Mutating a minibinder against a BTB domain-containing protein from Polyporales

Target sequence: MQAKVPETVKAEDLVHKRHSRFYFADGNTIFLVDGVLYNIHRYFLQRDSPVFRDLFSLPERGCGEGSTDQSPVCLEGTRSIDMERFLSILYPPRIGHYDLQTTEEWTSVLELAYKWQFDSVCELAADKLSHVASLVDQVILGRRYGLEKMLLDARVRLCEREAPISLDEGRRLGLDECIVIGEVRQKARANLFATAAMKFDEWDIRMLQKAFQALDS

Starting binder: MPRRLTPEEIRREMEEVRRDHRARGGRPPSLSFLIRVYELAIDIAQYGDPEEAREFIREFRRRRRR

Here is the predicted structure of the unmutated complex.
Amino acid sequence: MQAKVPETVKAEDLVHKRHSRFYFADGNTIFLVDGVLYNIHRYFLQRDSPVFRDLFSLPERGCGEGSTDQSPVCLEGTRSIDMERFLSILYPPRIGHYDLQTTEEWTSVLELAYKWQFDSVCELAADKLSHVASLVDQVILGRRYGLEKMLLDARVRLCEREAPISLDEGRRLGLDECIVIGEVRQKARANLFATAAMKFDEWDIRMLQKAFQALDS
Amino acid sequence: MPRRLTPEEIRREMEEVRRDHRARGGRPPSLSFLIRVYELAIDIAQYGDPEEAREFIREFRRRRRR
């Protein structure tokens, strides 16, 4: 006996292509992202994301959403490229290896990890960004996503370095950040003649934290 | 100077929406719908007025009564 009305259902639905890498035969949840179907495992989502853990804690009747290509879980706020980058962290090509190399790629991962509260992935992305992103990008991202260690370290390095904030950097950081950085740089070098590179000690770090207290509140 | 809502605070507000819906005995909302509401709330909290994000979430609570 053939399927009851496969043509009728398919005639009304758009046929979305399956992602070539992230459509696993043994997956248990199908997502639709930017017109592309992904079939992945709820285990990782529930383990590492309290948001998805809560969403999947409702095993109500009508348990069809995400079970077939025709009834996917839609992620309308996500682009397929961002989903691919994120999934490459959950499903790396080799243990201990990640395909991502650029600030843009790791920022893409950080944004999704922050939104869905994958804290362990946020920590990974922050660590990678601390090595590949400019100091200005690290300040911007640290403020935006509450990455306190990365933000502090980037501010310290901007204050330690010999070269002052450039015009381009200042435009990206904003006036308030630049003024406080300038204040900290000046105070740290009170008996120096230039903006020479230096190594901040604990007192310098505490002074920096106090200087940024009003801006960060 | 109201601080911005964190994703954790938004998640907790979404839990109350789900609880209210279940208490009324209506059909549970789809995962896609809950995801979209969450994503919109996150966007408003990050790029909009923090008070708008709170009002947006509370509006979804009220709509369930209508």

All structures and effects described here are computer predictions, with no binding measurements behind them.

1. Q: What does S32Y + E39K do to the starting binder, our initial parent sequence? A: Predicted affinity falls sharply, and the model cannot place the binder reliably. In the parent, S32 hydrogen-bonds to target E65 and the C74 backbone, while E39 forms a salt bridge with target K115. Tyrosine may be too bulky and lysine may repel K115, but their effects cannot be separated. The parent stays.

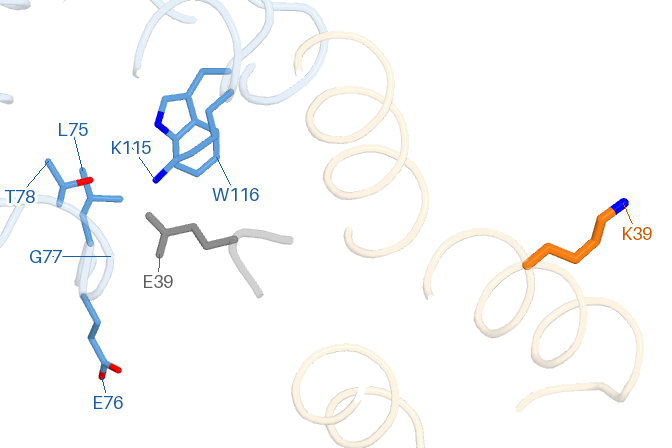
E39K, with the variant overlaid on the parent's pose near target K115 and W116, shows the old side chain in gray, the new in orange and target residues in blue. These views use one predicted model apiece and draw its polar contacts as dashes; the text follows the consensus of the predictions, so the two can differ.

2. Q: How does L31Y, in the binder's second helix, fare? A: Predicted affinity barely moves. Tyrosine keeps leucine's contacts with target L55, F56, E65 and V73, reaches E60 and hydrogen-bonds to the L58 backbone. Binder R18 loses its bond to the target's D54 backbone, perhaps offsetting those gains. Leucine is retained.

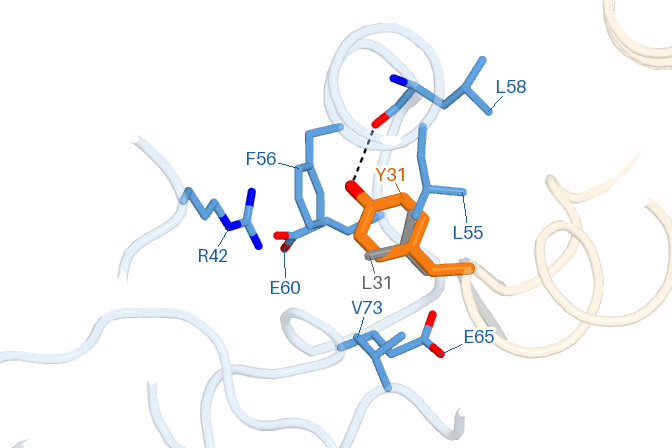
L31Y is shown with target L55, F56, L58, E65 and V73.

3. Q: What follows from R36K + I42V, both in the second helix? A: There is little change in predicted affinity. Lysine preserves arginine's salt bridge with target E76, while the smaller valine only grazes target K115, against which isoleucine rested. These conservative mutations appear tolerated, but neither is kept.

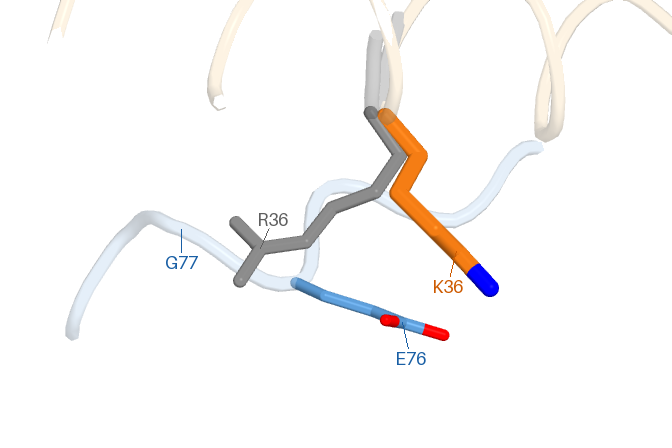
R36K is shown beside target E76 and G77.

4. Q: What about P28M + R36Q? A: Predicted affinity rises sharply. In the loop between the binder's helices, P28 hardly reached target E60, whereas the longer methionine lies against target L58. Glutamine replaces the salt bridge to target E76 with a neutral hydrogen bond, and binder R18 gains a bond to the target's L55 backbone. Either mutation could be responsible, and both enter the parent sequence.

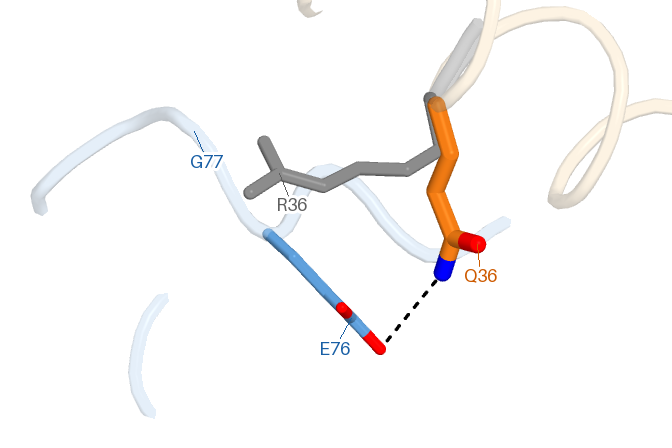
R36Q is shown beside target E76 and G77.

5. Q: What happens with M28E + L31E? A: The pair brings a steep fall in predicted affinity. E28 still touches target L58, but E31 puts a negative charge against hydrophobic target L55, F56 and V73, close to the like-charged E65. Binder I35 and Y38 also lose contact with target W116. Charge on this greasy patch is a plausible cause, though neither mutation is isolated. Both are dropped.

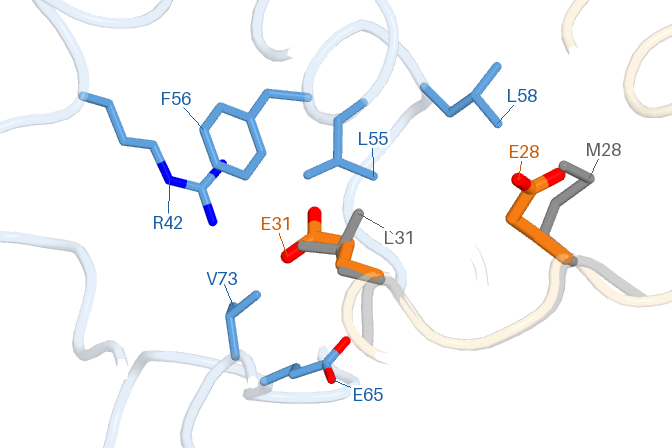
M28E + L31E is shown with target L55, F56, L58, E65 and V73.

6. Q: How does I35L, in the second helix, compare with the parent sequence? A: Predicted affinity falls a long way. Isoleucine nestles among target L55, L75 and W116; leucine keeps L55 and meets F52 but loses the other two. The binder shifts, and its R18 releases the target's D54 and L55 backbones. Since the two side chains are the same size, the position of the branch probably matters. Isoleucine stays.

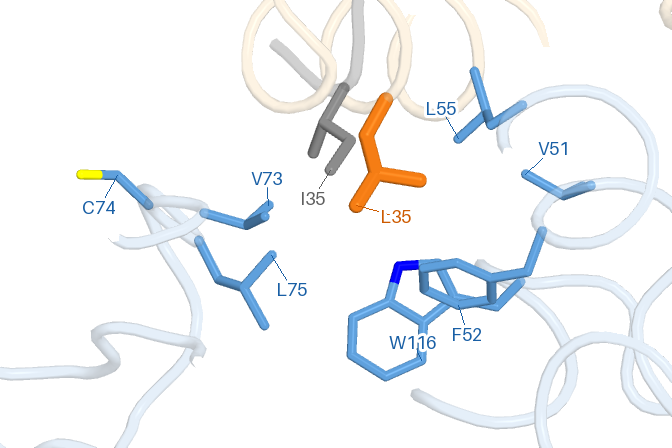
I35L is shown among target F52, L55, L75 and W116.

7. Q: What is the effect of E8R + E15Q in the first helix? A: Predicted affinity falls steeply. E8 only brushed target Q117, whereas arginine forms a salt bridge with target D119. Q15 replaces a like-charge encounter with target D54 by a hydrogen bond. Both look favorable locally, so they do not explain the result, although binder R11, R18 and S32 each lose a contact. The pair is discarded.

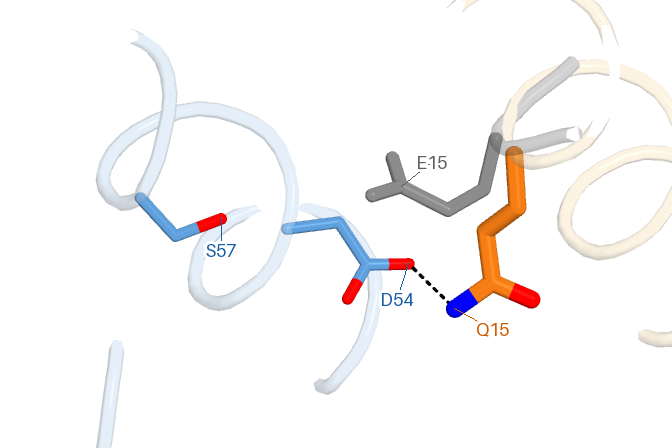
E15Q is shown beside target D54 and S57.

8. Q: What does L31Y do in the parent sequence carrying M28 and Q36? A: This time predicted affinity falls sharply. Tyrosine again keeps leucine's contacts and bonds to the target's L58 backbone, but the binder shifts. Its R18 loses both backbone bonds, and its I35 leaves target W116. Given round 2, tolerance for the larger ring seems to depend on the surrounding sequence. L31 remains.

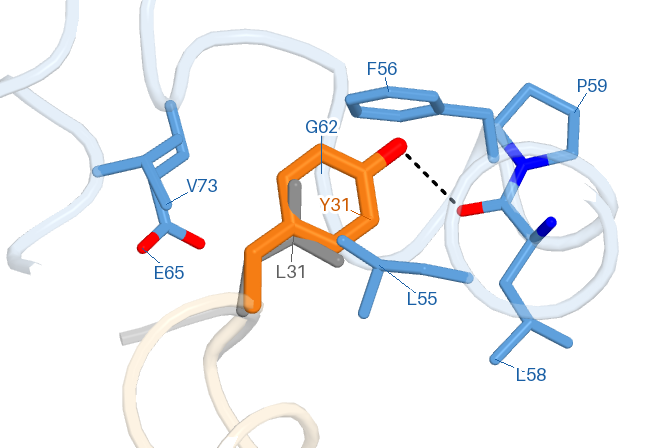
L31Y is shown with target L55, F56, L58, P59 and V73.

9. Q: Where does E39N leave the design? A: Predicted affinity holds about level. Asparagine gives up the salt bridge to target K115 and the bond to the G77 backbone, but still touches K115 and hydrogen-bonds to target W116. Binder D43 now pairs with K115, which may compensate, although I35 and Y38 lose their packing against W116. The parent keeps E39.

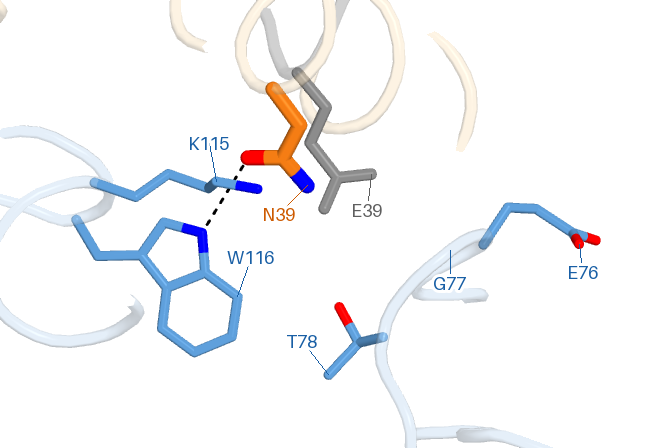
E39N is shown near target G77, K115 and W116.

10. Q: What comes of S32L + E39W? A: Predicted affinity falls heavily, and no dependable binding arrangement emerges. Leucine cannot make serine's side-chain hydrogen bonds near target E65 and C74, and tryptophan cannot pair its charge with target K115, being neutral. Both are also larger. As in round 1, crowding or lost polar contacts could be responsible, and the positions cannot be judged separately. Neither mutation is kept.

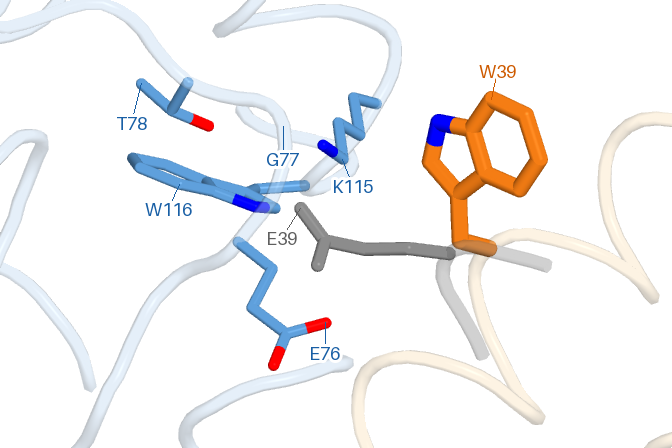
E39W is shown near target G77, K115 and W116.

11. Q: How does the binder respond to P7A + I42F? A: A large fall in predicted affinity follows. In the first helix, alanine retains proline's contacts with target Q117 but loses Y114. In the second, phenylalanine lies against target Y114 and K115, where isoleucine only skimmed K115. Binder Y38 loses its hydrogen bond to Q117. Losing proline or adding the ring might unsettle this corner, and the parent stands.

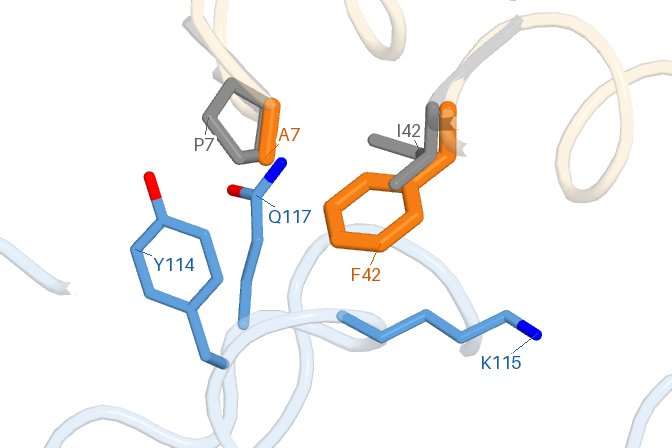
P7A + I42F is shown with target Y114, K115 and Q117.

12. Q: What does E8Q do alone? A: Predicted affinity falls markedly. Glutamate scarcely touched target Q117, and glutamine has no consistent target partner, so direct contacts offer little explanation. The binder shifts, and its R18 loses both backbone bonds. The negative charge, also removed in round 7, may help position the helix indirectly. E8 stays.

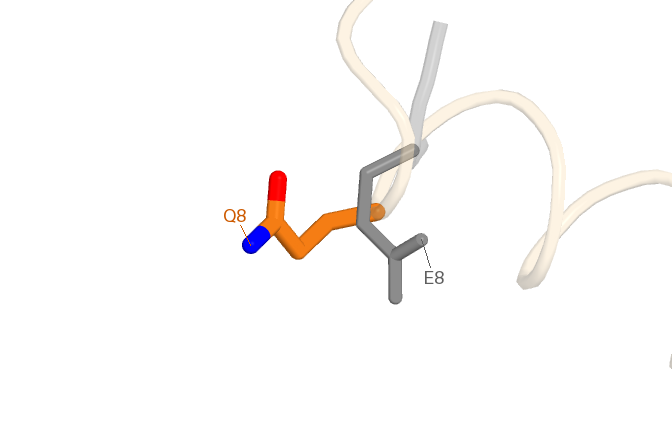
E8Q is shown with the old binder overlaid on the new pose and no target residue near enough to draw.

13. Q: What results from E15Q + R18T, both in the first helix? A: Predicted affinity falls. Q15 hydrogen-bonds to target D54, where glutamate faced a like charge. Threonine still touches target L58 but lacks arginine's packing against L55 and its bonds to the D54 and L55 backbones. The short side chain probably cannot span the gap. The parent is unchanged.

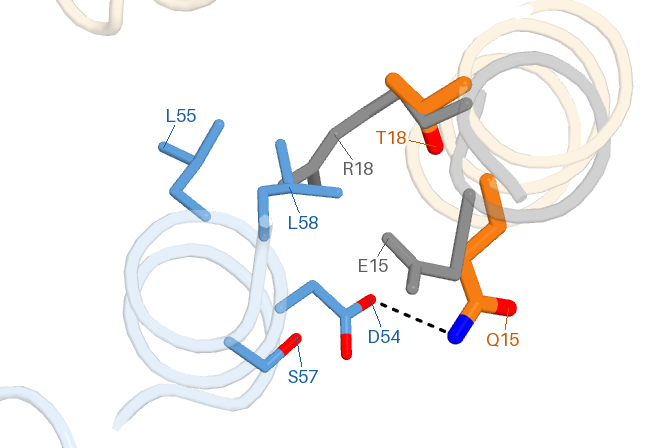
E15Q + R18T is shown with target D54, L55, S57 and L58.

14. Q: And E15Q by itself? A: Predicted affinity rises. Glutamine stays against target D54 and hydrogen-bonds to target S57, probably helping by removing the charge repulsion. Binder M28 moves from target L58 to E60 and forms a backbone bond with R61. This result points to E8R and R18T as the liabilities in rounds 7 and 13. Q15 joins the parent sequence.

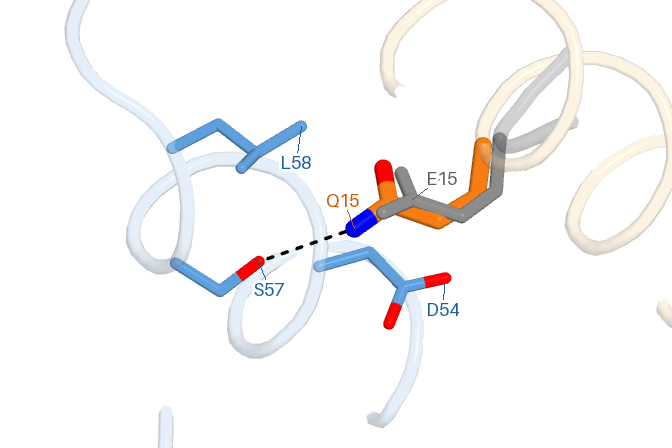
E15Q is shown beside target D54, S57 and L58.

15. Q: What happens when Q36R restores the starting residue? A: Predicted affinity falls substantially. The hydrogen bond to target E76 becomes a salt bridge again, while binder Q15 switches from target S57 to D54 and binder R22 leaves target P59. The local contact does not explain the loss, but the reversal suggests that glutamine contributed to the gain in round 4. Q36 stays.

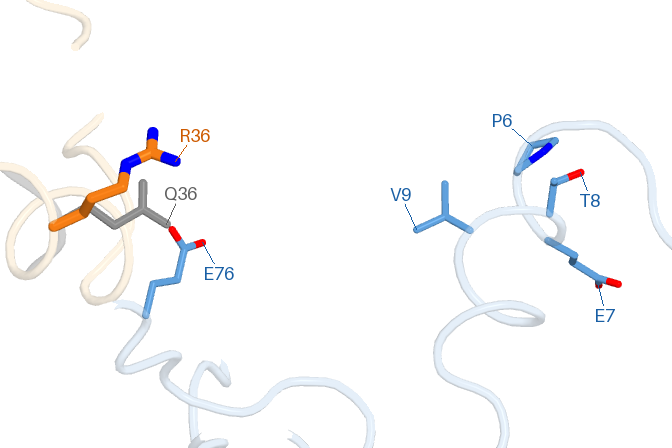
Q36R is shown with target E76 and nearby P6, E7, T8 and V9.

The best design overall comes from round 14 and carries E15Q + P28M + R36Q. Its interface is confidently modelled, and its predicted affinity is far above that of the starting binder.

Final binder: MPRRLTPEEIRREMQEVRRDHRARGGRMPSLSFLIQVYELAIDIAQYGDPEEAREFIREFRRRRRR

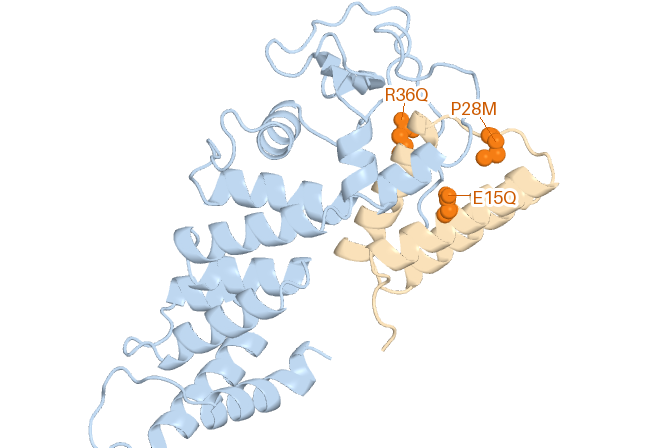
The final complex shows the target in pale blue, the binder in pale orange and the side chains that differ from the start as orange spheres.

For this target, the predictions favor a hydrophobic core on the binder's second helix: L31 against target L55, F56 and V73, I35 among L55, L75 and W116, and Y38 against V51, K115 and W116. Shape appears to matter, since leucine at 35 fares poorly and tyrosine at 31 is neutral at best.

Around that core, they favor neutral glutamines at binder positions 15 and 36, facing target D54 and E76, and a long arginine at 18 to reach the target backbone. Binder position 39 accepts glutamate or asparagine near target K115. The best design also retains the small, polar S32, P7 against target Y114, and R11 paired with target D54, and has M28 along the target's P59 to R61 loop, though none of these is tested alone.

The predictions argue against replacing binder E8 with glutamine or arginine, restoring arginine at 36, or shortening R18. They also disfavor paired mutations that put acids at 28 and 31, large side chains at 32 and 39, or alanine at 7 with phenylalanine at 42.